# Substitutions in an antibody against a putative pterin-4-alpha-carbinolamine dehydratase

The target was a putative pterin-4-alpha-carbinolamine dehydratase from the Terrabacteria group: MALLTPEEIRARLTALPDWHLAADGIRKTYSFPDFRKAINFVNAVADIAEARQHHPEIAIRYNKVTLTSLSHDVGQVTERDLELAEQLEQIPL

The starting binder was an antibody Fv, with heavy and light variable domains: VH: QVQLQQPGAELVKPGASVKLSCKASGYTSTNGTFNWVKQRPGQGLEWIGNIFLVEGYVNYNERFKSKATLTVDTSSSTAYMQLSSLTSDDSAVYYCARPGNRDGPIGYWGQGTLVTVSA VL: EIVMTQAAPSVPVTPGESVSISCRSSKSVEFSGGNSYLYWFLQRPGQSPQLLIYRASNRASGVPDRFSGSGSGTAFTLRISRVEAEDVGVYYCLQARELPLTFGAGTKLELK

The site took in the target's first helix, the stretch from Leu16 to His20 that follows it, and an acidic helix near the C-terminus. Heavy CDR2 gathered around target Arg10, Leu13, Thr14 and His20, while heavy CDR3 reached Pro17 and Glu89. Light CDR1 faced target Glu83 and Glu86, and light CDR3 lay over Ala11 and Thr14.

Residues are numbered sequentially along each chain, without an antibody numbering scheme. All structures and binding changes were computed by a model, and none was measured.

## Variant 1: heavy phenylalanine 52 to leucine, asparagine 59 to phenylalanine and arginine 102 to tyrosine

Together, these heavy-chain substitutions were predicted to be severely damaging. In the starting design, heavy Phe52 rested against target Arg10 and Leu13, while heavy Asn59 only grazed the surface. Heavy Arg102, in CDR3, formed a salt bridge with target Glu89 and hydrogen bonds to the backbone of Leu88, Glu89 and Ile91.

Arginine suits the exposed carbonyls at the end of a helix, and tyrosine lacks its charge. However, the variant could not be placed reliably on the target, and no single substitution could be blamed. The starting design remained the parent sequence.

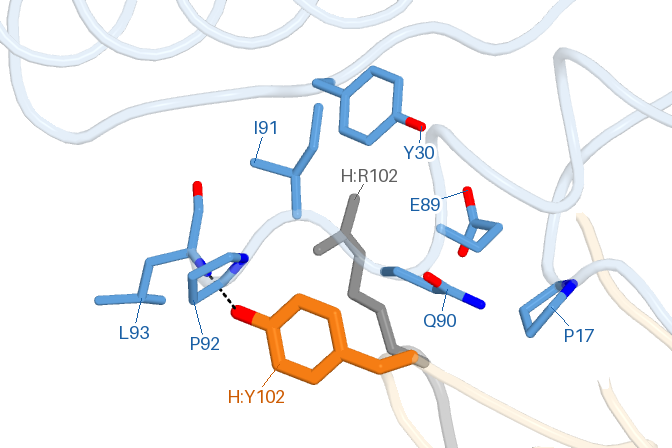
Heavy arginine 102 to tyrosine near target Glu89, Ile91 and Leu93, with the old side chain in gray, the new one in orange and target residues in blue. Dashes in these pictures mark polar contacts in a single prediction; some don't hold up in repeat predictions, and the text doesn't count them.

## Variant 2: heavy threonine 28 to isoleucine, light phenylalanine 31 to serine and light glycine 33 to asparagine

Predicted binding was stronger with these CDR1 substitutions. Light Phe31 had leaned on target Arg12 and Glu86, whereas serine hydrogen-bonded to Glu86. Light Gly33 had only brushed target Gln87, but asparagine lay against Glu86 and hydrogen-bonded to it, to Arg52 and to the backbone of Glu83. Heavy position 28 made no lasting contact before or after.

Small hydrogen-bond donors plausibly suited this acidic patch, though the combination left individual contributions unresolved. All three substitutions entered the parent sequence.

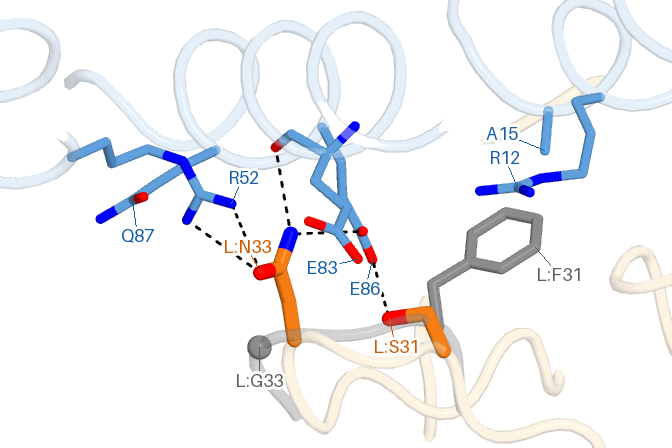
Light glycine 33 to asparagine and phenylalanine 31 to serine, beside target Arg12, Arg52, Glu83 and Glu86.

## Variant 3: light asparagine 33 to tyrosine

Tyrosine at light 33 was computed to be unfavorable. It lay against target Arg52 and kept a hydrogen bond there, but gave up the bonds to Glu86 and the Glu83 backbone. Nearby, light Asn35 also lost its bond to target Glu86. The large ring probably fitted this polar network poorly, and asparagine stayed.

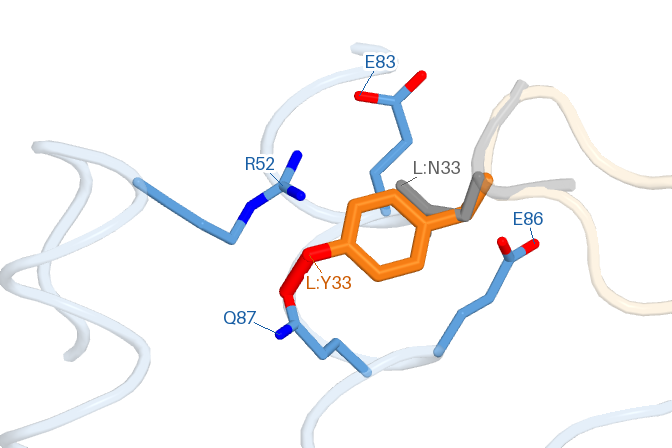
Light asparagine 33 to tyrosine, with target Arg52, Glu83, Glu86 and Gln87.

## Variant 4: heavy asparagine 31 to aspartate

Aspartate at this heavy CDR1 position was predicted to be advantageous. Asparagine had touched target Asp18. Aspartate kept that contact, added one with target His20 and hydrogen-bonded to the backbone of Thr29. A carboxylate is a good acceptor for a backbone amide, which may have outweighed the cost of approaching another acid. The substitution was carried forward.

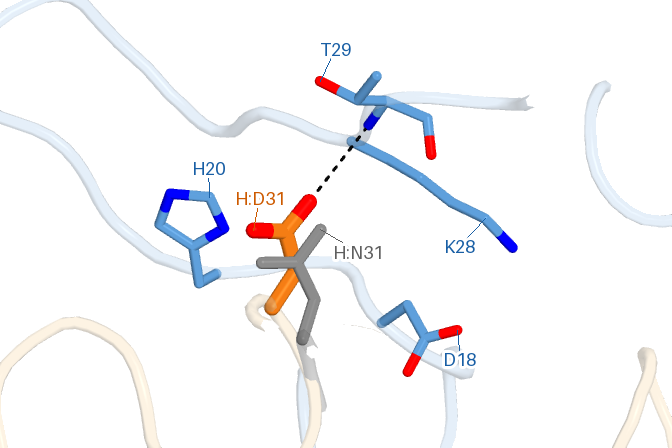
Heavy asparagine 31 to aspartate among target Asp18, His20, Lys28 and Thr29.

## Variant 5: heavy glutamate 55 to proline

With proline at heavy 55, predicted binding was far weaker. Glutamate had formed a salt bridge from CDR2 to target Arg10. Proline cannot pair with that charge and restricts the backbone, so it may also have distorted the loop. The model found no dependable binding arrangement, and the parent sequence was kept.

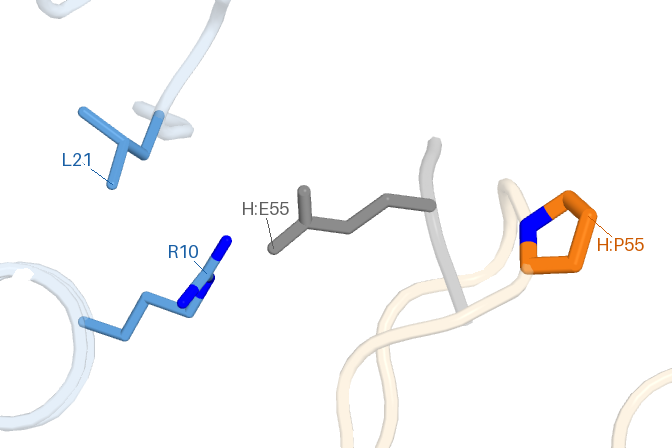
Heavy glutamate 55 to proline, laid onto the earlier design's pose, near target Arg10 and Leu21.

## Variant 6: heavy aspartate 31 to asparagine, light asparagine 35 to serine and light arginine 97 to glutamate

This combination was computed to be strongly unfavorable and was dropped. Heavy Asn31 traded the bond to the target Thr29 backbone for one to His20. Light Ser35 still bonded to target Gln90 but no longer reached Glu86, which also lost its hydrogen bonds from light Ser31 and Tyr37.

Light Glu97 removed a positive charge close to target Arg12 but found no steady partner. The thinner network around target Glu86 and the reversal of the favorable heavy Asp31 may both have contributed.

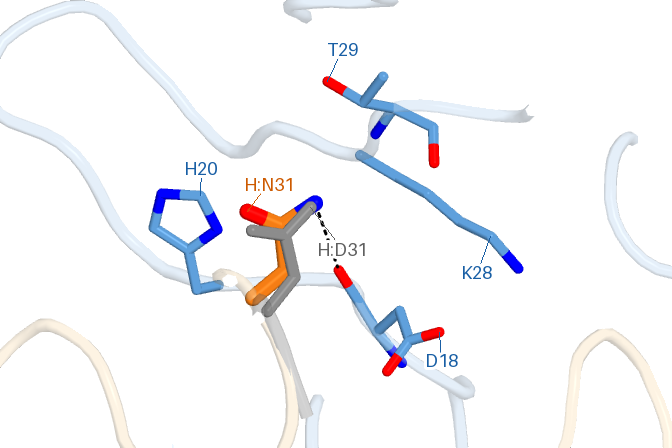
Heavy aspartate 31 to asparagine, with target Asp18, His20, Lys28 and Thr29.

## Variant 7: light alanine 96 to isoleucine

Isoleucine at this light CDR3 position was predicted to be tolerated, with essentially no change. Alanine had scarcely reached target Ala15, and the larger side chain settled against it. The added nonpolar contact brought no evident benefit, so the parent sequence kept alanine.

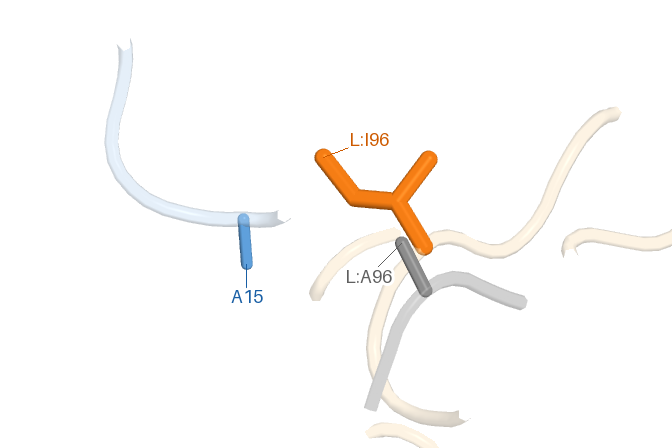
Light alanine 96 to isoleucine beside target Ala15.

## Variant 8: heavy phenylalanine 52 to leucine, arginine 98 to lysine and arginine 102 to histidine

Predicted binding fell sharply with these substitutions. In the parent sequence, heavy Phe52 fitted against target Arg10, Leu13 and His20, heavy Arg102 engaged target Glu89 and the Ile91 backbone, and heavy Arg98 just skimmed target Asp18.

Leucine offers less flat surface than phenylalanine, and histidine is shorter than arginine and mostly uncharged. Either difference could have mattered, but no trustworthy complex emerged to show which. None of the changes was kept.

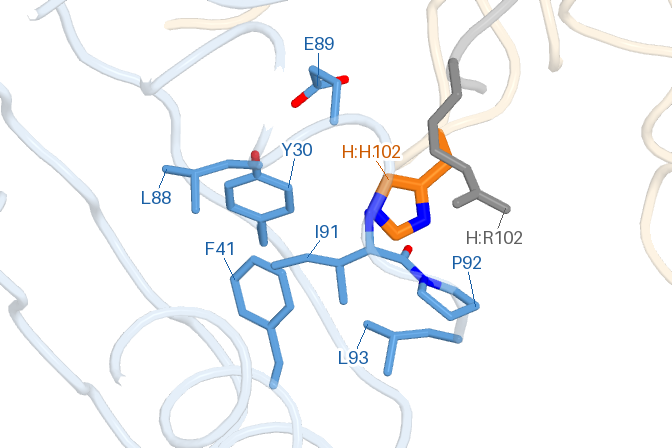
Heavy arginine 102 to histidine near target Leu88, Glu89, Ile91 and Leu93.

## Variant 9: heavy phenylalanine 52 to histidine, light serine 32 to asparagine and light leucine 101 to isoleucine

These substitutions were predicted to be highly damaging as a group. Light Ser32 had hydrogen-bonded to target Glu83, and light Leu101 had touched target Thr14. Histidine put a smaller, more polar ring where heavy Phe52 had met target Arg10, Leu13 and His20, possibly spoiling that fit. The variant's placement was too uncertain to reveal new contacts, and the parent sequence stood.

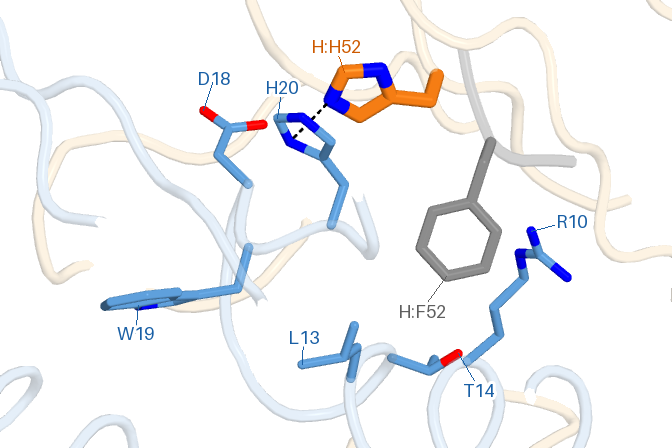
Heavy phenylalanine 52 to histidine among target Arg10, Leu13, Thr14 and His20.

## Variant 10: light asparagine 35 to glycine

Glycine at light 35 weakened predicted binding. Asparagine had hydrogen-bonded to target Glu86 and Gln90, while glycine made no stable contact, and light Asn33 no longer nestled against Glu86. Because glycine also frees the backbone, a looser CDR1 loop was a possible cause. Asparagine was retained.

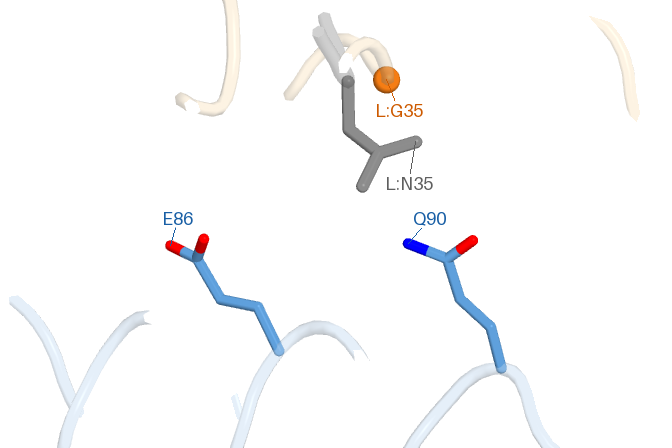
Light asparagine 35 to glycine, facing target Glu86 and Gln90.

## Variant 11: heavy glycine 32 to asparagine, heavy arginine 102 to threonine and light arginine 97 to serine

The computed effect of this set was very unfavorable. Heavy Gly32 had sat at the edge of target Asp18, and light Arg97 near the like-charged target Arg12. Threonine was probably too short to replace heavy Arg102 at target Glu89 and the Ile91 backbone. Without a reliable structure for the complex, the cause stayed uncertain, and the variant was set aside.

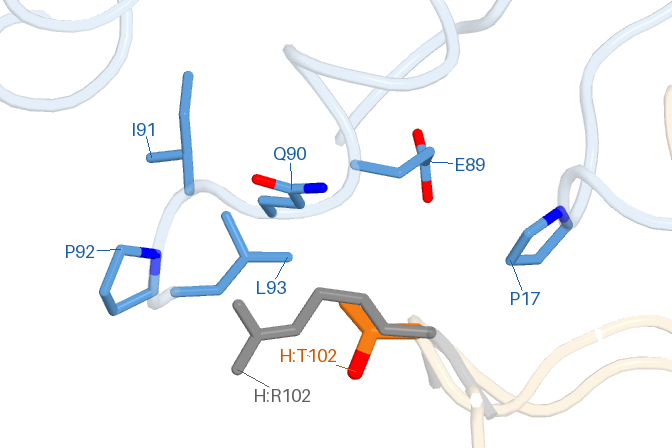
Heavy arginine 102 to threonine near target Pro17, Glu89, Ile91 and Leu93.

## Variant 12: heavy glutamate 55 to aspartate

Shortening the acid at heavy 55 was computed to be favorable. Both residues formed a salt bridge with target Arg10, so the contacts did not explain the gain. Aspartate has less freedom to lose on binding and may have held the same pairing at lower cost. It joined the parent sequence.

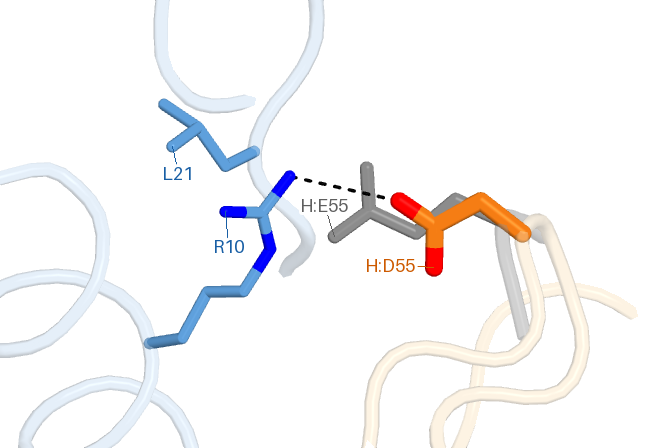
Heavy glutamate 55 to aspartate, with target Arg10 and Leu21.

## Variant 13: light leucine 99 to glycine

Predicted binding was much weaker with glycine at light 99. Leucine had covered target Ala11 and Thr14, and glycine held on to neither. Elsewhere, light Asn35 shifted its close contact from target Glu86 to Gln90. The substitution likely exposed a nonpolar patch on the first helix and may have loosened light CDR3, and it was not adopted.

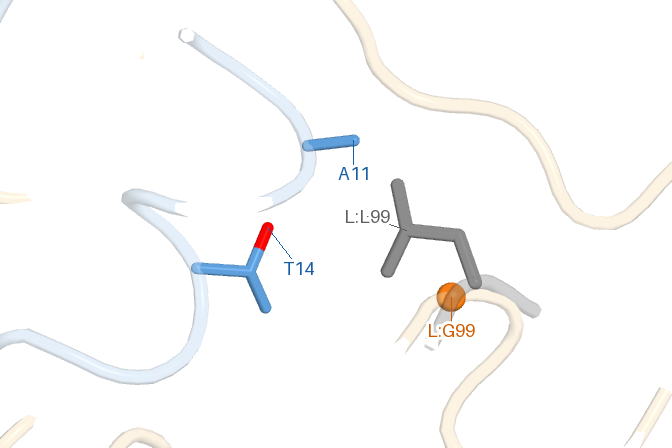
Light leucine 99 to glycine over target Ala11 and Thr14.

## Variant 14: light asparagine 35 to tyrosine

Tyrosine at light 35 left predicted binding about the same. It replaced hydrogen bonds to target Glu86 and Gln90 with surface contact against those residues and Leu16. Other contacts shifted too: light Arg55 met target Gln90 and heavy Pro105 met target Ala15, while light Ser32 lost its bond to target Glu83. Gains and losses apparently balanced, and the parent sequence was unchanged.

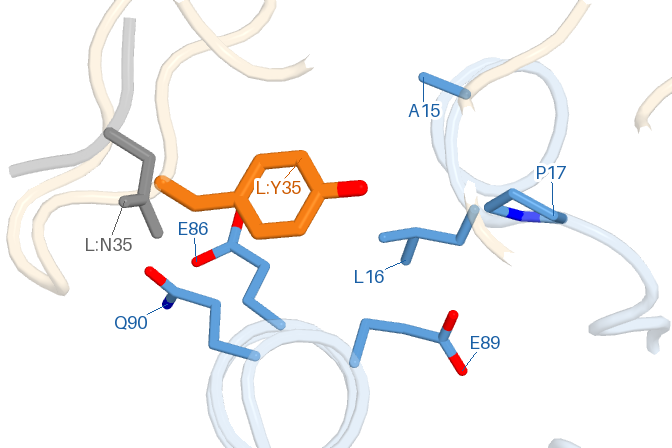
Light asparagine 35 to tyrosine near target Leu16, Glu86 and Gln90.

## Variant 15: light asparagine 35 to alanine

Alanine at the same position was predicted to be tolerated, with no clear gain or loss. It made only glancing contact with target Glu86 and Gln90, so asparagine's hydrogen bonds appeared dispensable. Since tyrosine had also served, glycine's penalty more likely came from flexibility or from having no side chain at all. Asparagine remained in place.

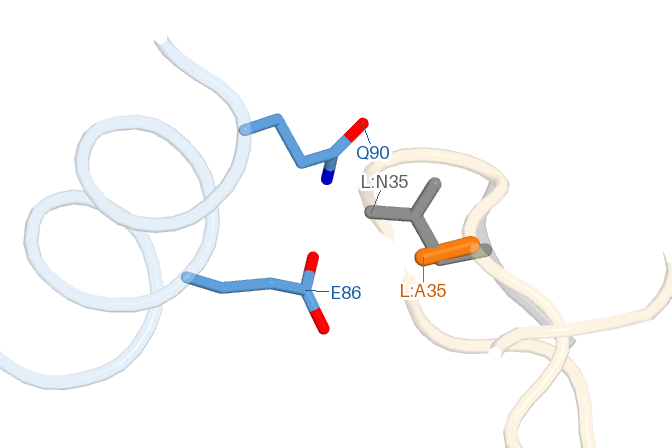
Light asparagine 35 to alanine beside target Glu86 and Gln90.

## Variant 16: heavy aspartate 31 to glycine, heavy phenylalanine 52 to leucine and light arginine 97 to lysine

This trio was computed to be markedly unfavorable, with a large loss. Heavy Asp31 had touched target Asp18 and His20, and heavy Phe52 had met target Arg10, Leu13 and His20. Trimming both may have undermined the fit around that histidine, while light Lys97 preserved a positive charge that had sat near target Arg12. The model could not settle on a binding mode, and nothing was carried forward.

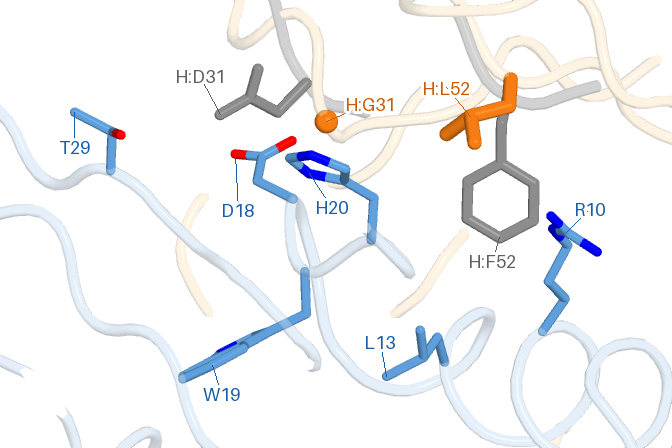
Heavy aspartate 31 to glycine and phenylalanine 52 to leucine, with target Arg10, Leu13, Asp18 and His20.

## Variant 17: light asparagine 33 to glycine

Returning light 33 to glycine was predicted to be damaging. Its hydrogen bonds to target Arg52, Glu86 and the Glu83 backbone disappeared, and light Asn35 lost its hold on Glu86. This isolated reversal indicated that asparagine had contributed to the gain in variant 2, and the parent sequence kept it.

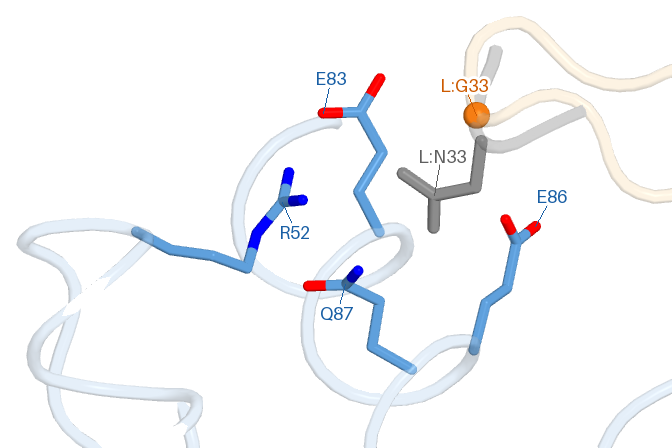
Light asparagine 33 to glycine among target Arg52, Glu83, Glu86 and Gln87.

## The resulting design

The best design was variant 12: VH: QVQLQQPGAELVKPGASVKLSCKASGYISTDGTFNWVKQRPGQGLEWIGNIFLVDGYVNYNERFKSKATLTVDTSSSTAYMQLSSLTSDDSAVYYCARPGNRDGPIGYWGQGTLVTVSA VL: EIVMTQAAPSVPVTPGESVSISCRSSKSVESSNGNSYLYWFLQRPGQSPQLLIYRASNRASGVPDRFSGSGSGTAFTLRISRVEAEDVGVYYCLQARELPLTFGAGTKLELK

Its heavy chain carried threonine 28 to isoleucine, asparagine 31 to aspartate and glutamate 55 to aspartate. Its light chain carried phenylalanine 31 to serine and glycine 33 to asparagine. Predicted binding was far stronger than at the start, and the interface was modelled with confidence.

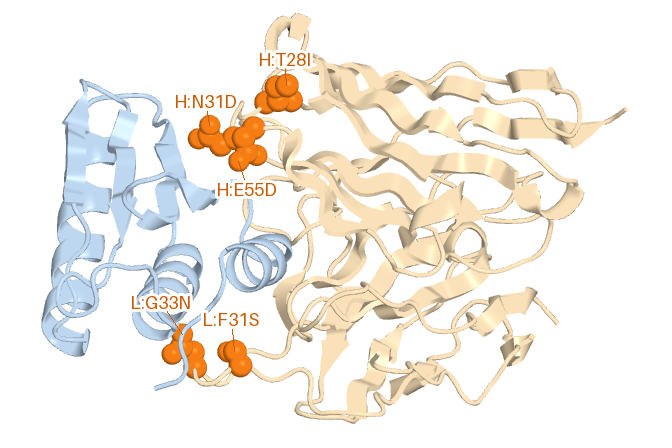
The whole final complex, with the target in pale blue, the binder in pale orange and side chains that differ from the start as orange spheres.

## What this target wants from a binder

The predictions favored a compact hydrogen-bonding residue, asparagine, at light 33 to link target Arg52, Glu83 and Glu86. They preferred aspartate at heavy 55, opposite target Arg10, and at heavy 31, beside target His20. They also favored a nonpolar side chain, leucine, at light 99 over target Ala11 and Thr14.

An aromatic ring at heavy 52 and a long positive side chain at heavy 102 looked worth keeping. Every variant that replaced Phe52 or Arg102 had far weaker predicted binding, although each carried other changes. Light Ser31 likewise had support only as part of a group.

Light 35 accepted asparagine, alanine or tyrosine, and extra bulk at light 96 made little difference. The predictions argued against glycine at light 33, 35 or 99, tyrosine at light 33, and proline at heavy 55.